# Designing a minibinder for an *Agromyces* Rho termination factor N-terminal domain-containing protein

The target was a Rho termination factor N-terminal domain-containing protein from *Agromyces*.

Target sequence: MAPKKVEKAAKKAISKARDAVDEATKAVRKLDRASKRRVKKLDAEVVALTKLTAKSAKRVDRASRKLQKAAAVAVSAAALAQESEDFTEARLSQTTTLPDPQVDLVEVVEVIDVVEVVDASAAPAQSEPNFRELRDEAKQRAVPGYSRMNKAALLDALGRS

Starting binder: SELLREQARLLERIRNTFENAARMVADIARETGSPRDRDAAESFRRAAKKAGDAKREVEEELS

A model of the two together, with the target as the first chain:
Amino acid sequence: MAPKKVEKAAKKAISKARDAVDEATKAVRKLDRASKRRVKKLDAEVVALTKLTAKSAKRVDRASRKLQKAAAVAVSAAALAQESEDFTEARLSQTTTLPDPQVDLVEVVEVIDVVEVVDASAAPAQSEPNFRELRDEAKQRAVPGYSRMNKAALLDALGRS
Amino acid sequence: SELLREQARLLERIRNTFENAARMVADIARETGSPRDRDAAESFRRAAKKAGDAKREVEEELS
């Protein structure tokens, strides 16, 4: 699939996801007050989906900018380099990545779209000193799932709550 | 590609969540008789349909 076509399809998908989430947000607001209490978990789910949709939109935008930058570099390199721009380096051909067997709470890199993921992954991993302290505190407090939480989730569970 | 697959999974989660919400809210609306709750259930159904249609479009781009 051509990169431009993929970019267009991805932007369209995120736009439709945002529309769906926005409509659900309005639906929560329409509920009677008593009914709203009965479905409080539903409100939390809508908020969570709103955040996931926003994260997906950011990844699409970053991937789009990175594709544009890479295309510009490739054009410049082709203009400078002769016929050797086709290095037989097996460059992308060996990137047969499949989604891992598990989508375990990590910022899942689904391959191409998230060159940014390395940066996001680096930020949480690079914060391990604080992350480790937060995880140890969560362990002392018996926070469920503390070992699978990232730094932001640990901060929320320990500091905010 | 992988970005579209991730988005299809997100859209599927949205569709399932909002379908379940529509059913739950519709049951509540039957109990309460509230037209506002009925309107909310319909909005969840529309949101689920939008997500399902979008997921279908994404899956066609993947094939």
């Amino acid at each position: 699939m051509a990169p431009k076509k993929v970019e267009k399809a991805a932007k369209k998908a995120i736009s439709k996801a945002r529309d769906a989430v926005d409509e659900a947000t309005k639906a929560v607001r329409k509920l009677d007050r008593a009914s709203k209490r009965r479905v409080k978990k539903l409100d939390a789910e809508v908020v969570a989906l709103t955040k996931l949709t926003a994260k997906s939109a950011k990844r699409v935008d970053r991937a789009s900018r990175k594709l544009q930058k890479a295309a510009a570099v490739a054009v410049s390199a082709a203009a400078l380099a002769q016929e050797s721009e086709d290095f037989t380096e097996a460059r992308l051909s060996q990137t047969t990545t499949l989604p891992d067997p598990q989508v375990d709470l990590v910022e899942v890199v689904e391959v191409i779209d998230v060159v940014e993921v390395v940066d996001a992954s680096a930020a949480p991993a690079q914060s391990e000193p604080n992350f480790r302290e937060l995880r140890d505190e969560a362990k002392q407090r018996a926070v469920p799932g503390y070992s699978r939480m990232n730094k932001a989730a640990l901060l929320d569970a320990l500091g905010r709550s | 590609s992988e970005l579209l697959r991730e988005q299809a999974r997100l859209l599927e989660r949205i569709r399932n969540t909002f379908e379940n919400a529509a059913r739950m809210v519709a049951d509540i609306a039957r109990e309460t008789g509230s037209p506002r709750d009925r309107d909310a259930a319909e909005s969840f159904r529309r949101a689920a349909k939008k997500a399902g249609d979008a997921k279908r479009e994404v899956e066609e781009e993947l094939s």

All structures and binding outcomes described here were predicted by computation, not measured.

## Position 21 and the helix ends

The first design changed the binder's alanine 21 to methionine, which was expected to hurt binding severely. Ala21, in the first helix, had rested against target Leu42, and with methionine no reliable complex was predicted. The longer side chain probably lacked room.

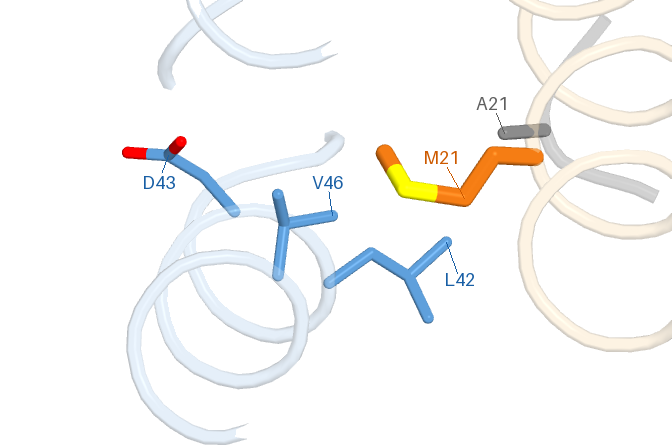
Alanine 21 to methionine near target Leu42, with the old side chain gray, the new one orange and target residues blue. Each close-up shows one of several predicted models, with close polar atoms joined by dashes; only those that persist from model to model count as bonds in the text.

Changing glutamine 7 to tyrosine, isoleucine 14 to leucine, alanine 40 to serine and glutamate 61 to valine together was expected to help. Tyr7 traded a backbone hydrogen bond with target Ala10 for packing against Ile14, Ser56 and Val60. Leu14 kept the contact with target Leu49, and Ser40 added a hydrogen bond to the backbone of target Ala27. Val61 gave up a salt bridge with target Lys5 but reached Met1 and Val6. No single change could be credited, and all four were carried forward.

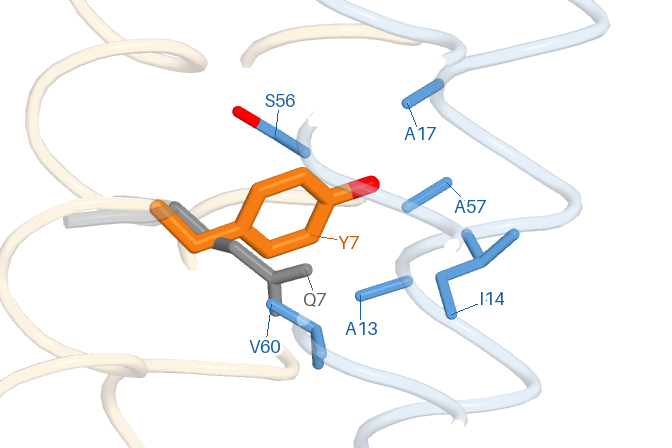
Glutamine 7 to tyrosine, superimposed near target Ile14, Ser56 and Val60.

The next design combined leucine 3 to tyrosine, phenylalanine 18 to methionine, aspartate 37 to valine and alanine 47 to glutamate, and was expected to hurt greatly. Its placement was uncertain. Valine could not reproduce Asp37's hydrogen bonds to target Asp32 and Ser35, and Glu47 may have been repelled by target Glu23, but neither effect was isolated.

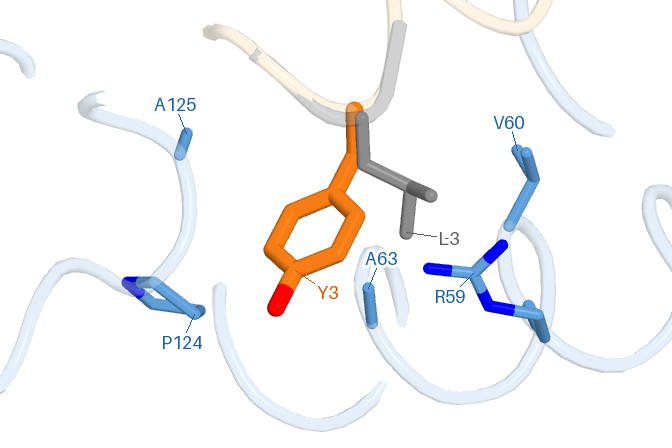
Leucine 3 to tyrosine, overlaid on the earlier complex near target Arg59 and Val60.

## The second helix opposite target Ala27

Serine 43 to asparagine was expected to hurt considerably. Ser43 had hydrogen-bonded to target Glu23 and Lys30, whereas Asn43 retained only the packing against Ala27. Although also polar, the larger amide apparently fitted poorly.

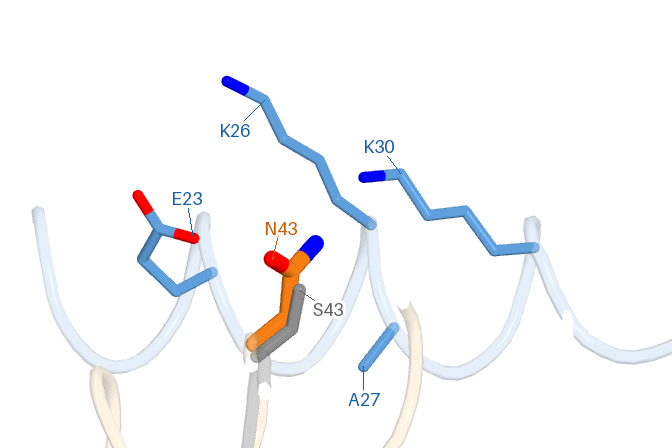
Serine 43 to asparagine near target Glu23, Ala27 and Lys30.

Serine 40 to glutamate was expected to hurt badly. Ser40 had nestled against target Ala27 and Leu31, and the new complex could not be modelled with confidence. A site that accepted alanine and serine was probably too tight and nonpolar for a long, charged side chain.

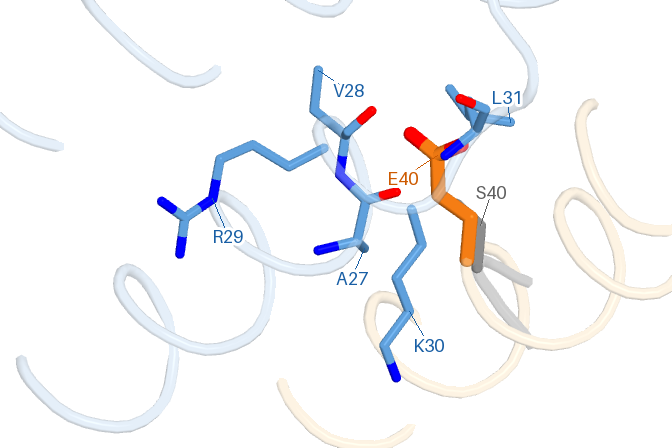
Serine 40 to glutamate, overlaid on the earlier complex near target Ala27 and Leu31.

With phenylalanine 44 to arginine, the change was expected to hurt heavily. The ring had covered target Ala24, Ala27 and Leu42, and no dependable arrangement emerged without it. Burying a charge against this nonpolar patch was likely to be costly.

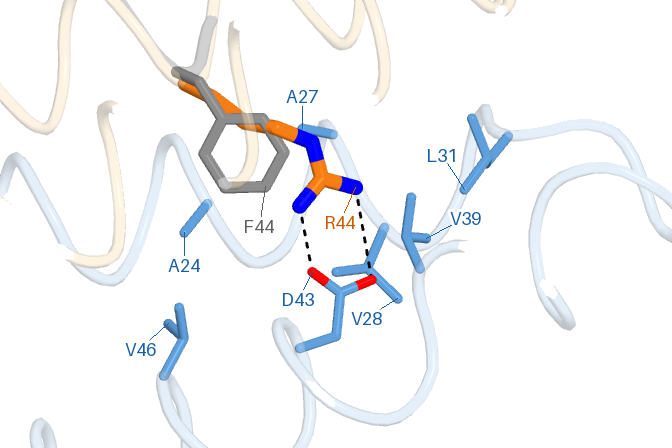
Phenylalanine 44 to arginine near target Ala24, Ala27 and Val28.

## The middle of both helices

Threonine 17 to alanine was expected to hurt. Thr17 had packed against target Glu45 and Leu49, which alanine scarcely reached, suggesting that the branched side chain filled useful space.

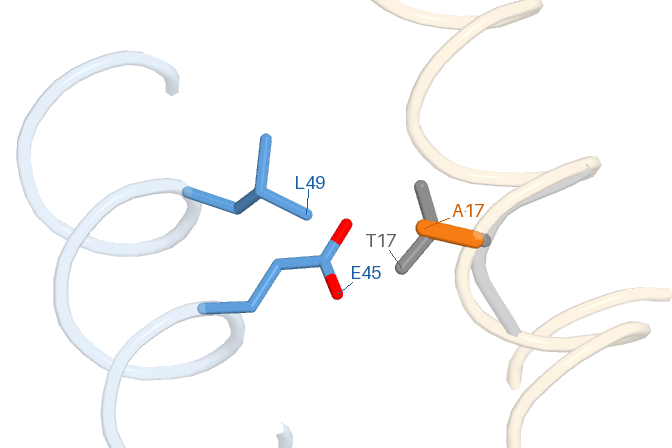
Threonine 17 to alanine near target Glu45 and Leu49.

Together, leucine 4 to isoleucine, arginine 13 to glutamine, phenylalanine 44 to alanine and alanine 47 to glycine were expected to hurt greatly. The binder could not be placed reliably. Shrinking Phe44 and Ala47 removed nonpolar surface facing target Ala20, Ala24 and Ala27, a plausible but unisolated cause.

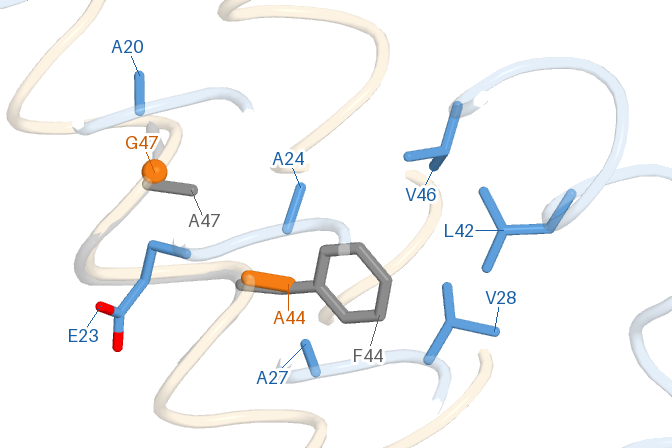
Phenylalanine 44 to alanine and alanine 47 to glycine, overlaid on the earlier complex near target Ala20, Ala24 and Ala27.

Phenylalanine 18 to alanine was expected to hurt substantially. Phe18 had lain across target Ala20, Val21 and Ala24, while alanine made no persistent contact. Such small target residues probably needed a large partner to cover them. The binder's Ser34 and Arg36 also lost their contacts with target Asp32.

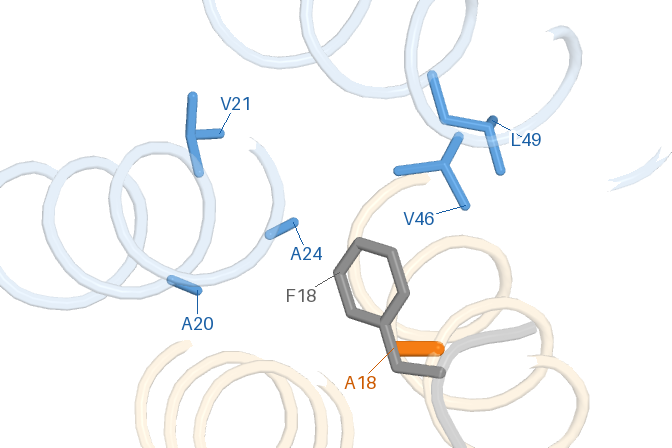
Phenylalanine 18 to alanine near target Ala20, Val21 and Ala24.

Serine 43 to alanine was expected to make little difference, and Ser43 was retained. Alanine still touched target Ala27 but lost the hydrogen bonds to Glu23 and Lys30. Since asparagine had also lost them, small size seemed to matter more here than hydrogen bonding.

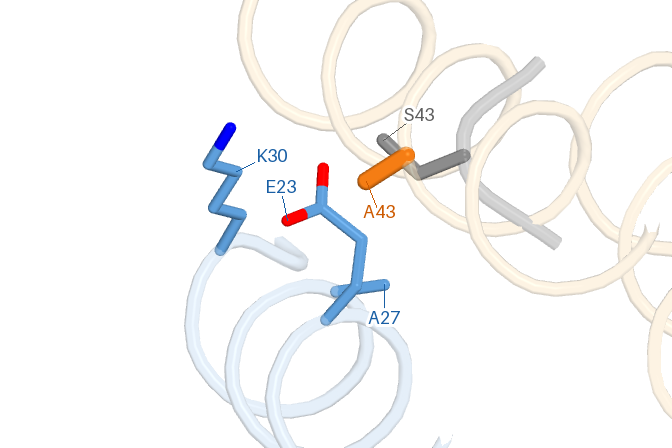
Serine 43 to alanine near target Glu23, Ala27 and Lys30.

A design with leucine 4 to valine, phenylalanine 18 to isoleucine, methionine 24 to glutamine and arginine 46 to phenylalanine was expected to hurt markedly. No trustworthy complex resulted. It removed both the Phe18 ring and Arg46's salt bridge with target Glu23, and either could have contributed. Leu4 and Met24 had only grazed the target.

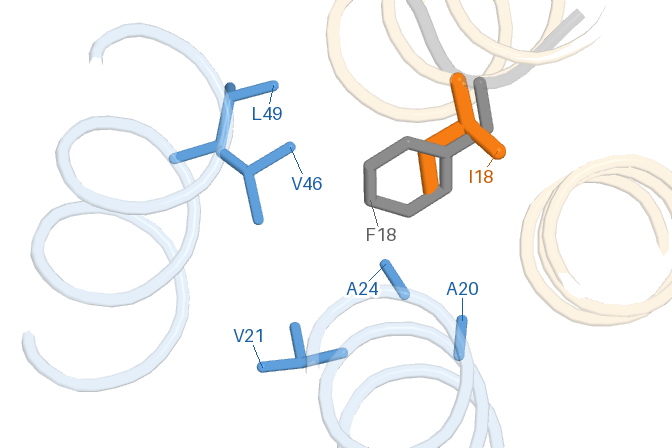
Phenylalanine 18 to isoleucine near target Ala20, Val21 and Ala24.

## Along the first helix

Alanine 21 to glycine was expected to help, and it joined the best design so far. Gly21 hardly met target Leu42, but binder Thr17 gained a hydrogen bond to target Glu45, and binder Phe44 reached target Val28. Glycine usually destabilizes helices, yet here it may have let the chains settle closer, consistent with the methionine result.

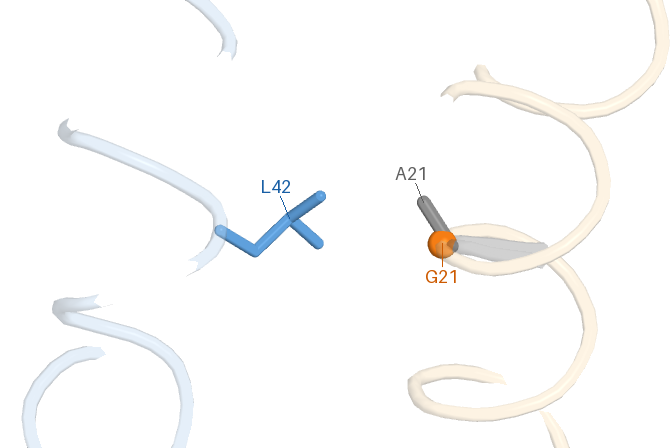
Alanine 21 to glycine beside target Leu42.

Tyrosine 7 to proline was expected to help and was also carried forward. Pro7 kept the packing against target Ile14 and Val60 but lost Ser56, while binder Leu3 exchanged target Arg59 for Val6, Glu7 and Ala10. The compact ring may have reseated the start of the helix, where proline tends to be less disruptive than in the middle.

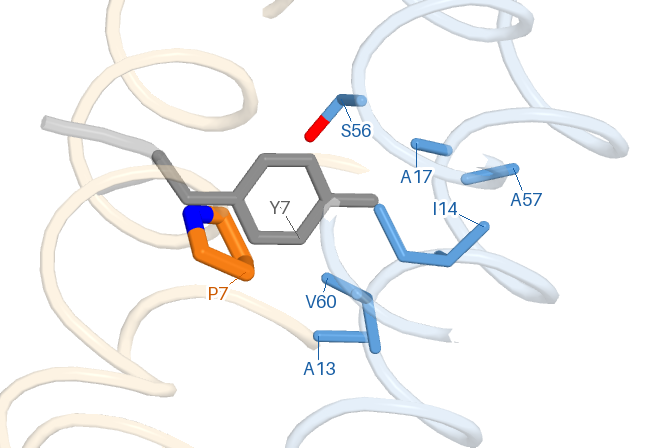
Tyrosine 7 to proline near target Ile14, Ser56 and Val60.

Combining leucine 14 to isoleucine, phenylalanine 18 to tyrosine, serine 43 to threonine and alanine 47 to proline was expected to hurt severely. The modelled arrangement was unreliable. Tyrosine brought a hydroxyl to the nonpolar patch around target Val21, and threonine added bulk opposite target Ala27, but their effects could not be separated from the rest.

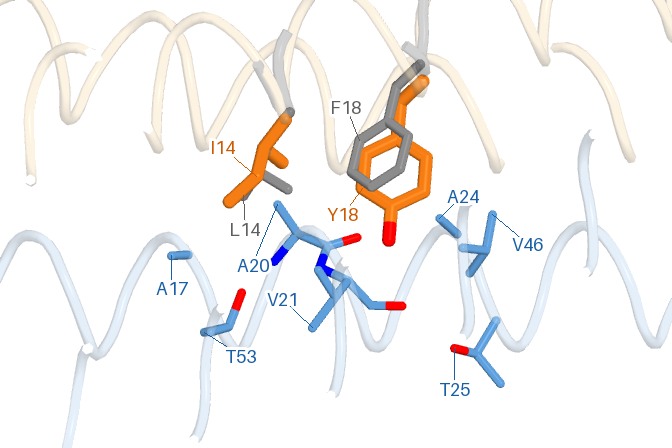
Phenylalanine 18 to tyrosine and leucine 14 to isoleucine, overlaid on the earlier complex near target Ala17, Val21 and Ala24.

## The helix faces and their charged edges

On its own, alanine 47 to proline was expected to hurt, though less than that combination. Pro47 kept target Ala20 and Glu23 and added Ala24, but binder Ser40 and Phe44 lost packing against target Ala27 and Val46, respectively. A mid-helix proline, unable to donate a backbone hydrogen bond, may have distorted the second helix.

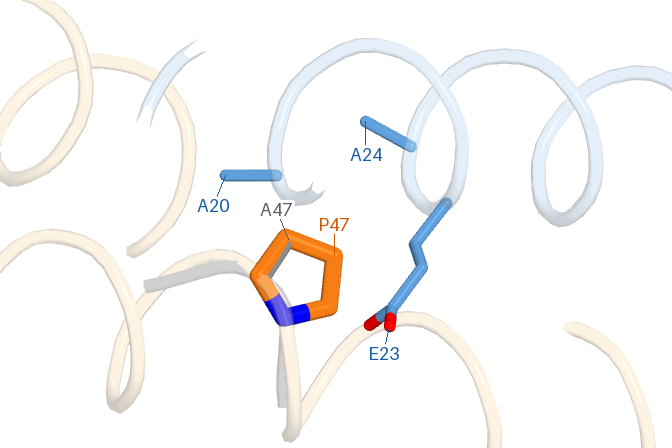
Alanine 47 to proline near target Ala20, Glu23 and Ala24.

Phenylalanine 44 to arginine, alanine 47 to leucine, lysine 50 to tyrosine and alanine 51 to valine were jointly expected to hurt a great deal. No convincing complex was found. Arg44 had already been damaging alone and might have sufficed, although this design also crowded target Ala20 and removed Lys50's salt bridge with target Glu23.

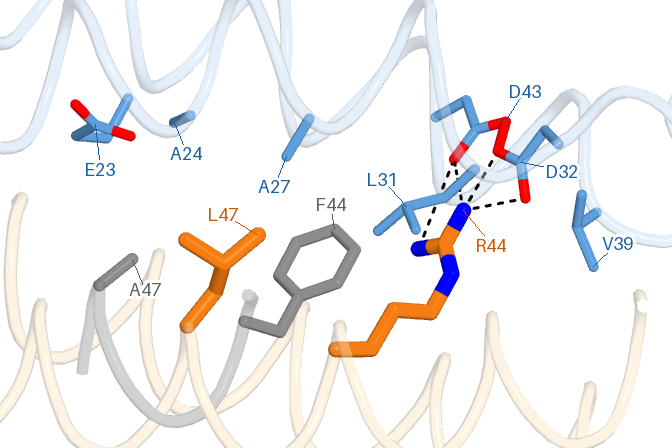
Phenylalanine 44 to arginine and alanine 47 to leucine near target Glu23, Ala24 and Ala27.

Glutamate 57 to aspartate was expected to leave binding about the same, and was not adopted. The shorter acid lost the salt bridge with target Lys12, suggesting that this peripheral pairing contributed little.

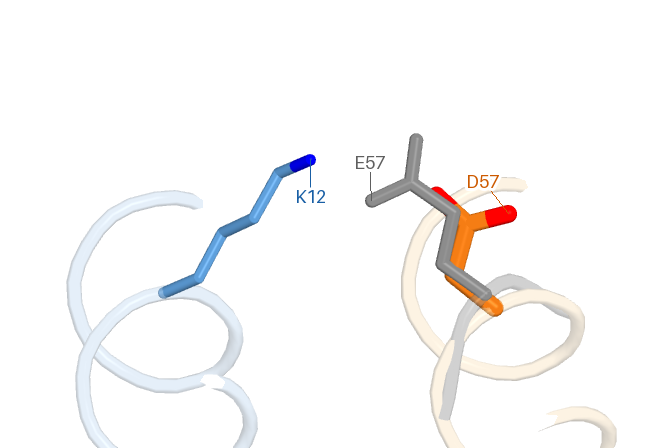
Glutamate 57 to aspartate beside target Lys12.

Leucine 4 to methionine, arginine 46 to lysine, lysine 50 to glutamate and valine 58 to threonine together were expected neither to help nor to hurt appreciably, so the best design so far stood. Both salt bridges with target Glu23 disappeared. Met4 kept only target Val6, while Thr58 packed against target Ala13. The bridges appeared dispensable, though compensation among the changes remained possible.

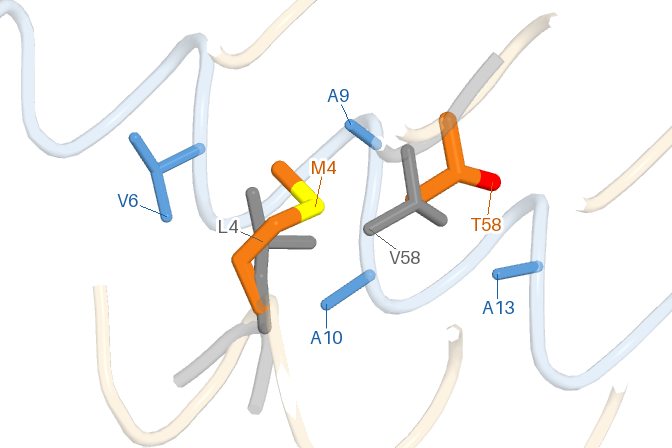
Leucine 4 to methionine and valine 58 to threonine near target Val6, Ala10 and Ala13.

Leucine 14 to tyrosine, aspartate 37 to lysine, serine 40 to methionine and arginine 46 to serine were expected, as a set, to hurt sharply. The binder's position was again uncertain. Tyr14 may have overfilled the space among target Ala17, Val21 and Leu49, and Met40 the space beside Ala27, while Asp37's side-chain hydrogen bonding was also at stake. No single cause was established.

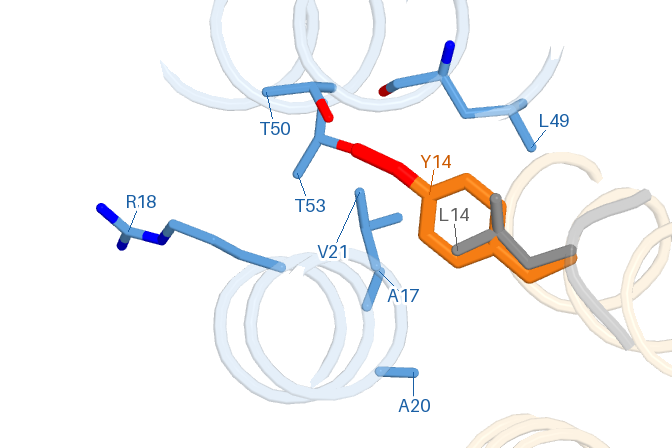
Leucine 14 to tyrosine near target Ala17, Val21 and Leu49.

## What the target wants from a binder

The best design overall carried Pro7, Leu14, Gly21, Ser40 and Val61. It was predicted to bind far better than the starting binder, with a confidently modelled interface.

Final binder: SELLREPARLLERLRNTFENGARMVADIARETGSPRDRDSAESFRRAAKKAGDAKREVEEVLS

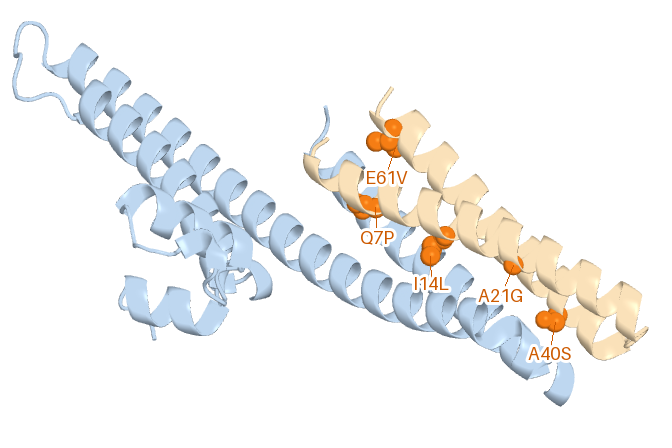
The final complex, with the target pale blue, the binder pale orange and side chains that differ from the start as orange spheres.

The predictions favored two intact helices with large nonpolar side chains against the target's alanine-rich surface. Binder Phe18 covered target Ala20, Val21, Ala24 and Leu49, and binder Phe44 covered target Ala24, Ala27, Val28, Leu42 and Val46. Every design replacing either ring fared much worse. Thr17 supplied useful bulk against target Glu45 and Leu49.

Around these anchors, the predictions favored small binder residues: glycine at 21, serine or alanine at 40 and 43, and alanine at 47. Proline suited position 7, facing target Ile14 and Val60. Leu14, Ser40 and Val61 were supported only as part of a group, and the salt bridges to target Lys12 and Glu23 seemed secondary to close packing.

The changes to avoid, on these predictions, were added bulk at 21, 40 or 43, charge at 40 or 44, trimming 17 or 18 to alanine, and proline at 47.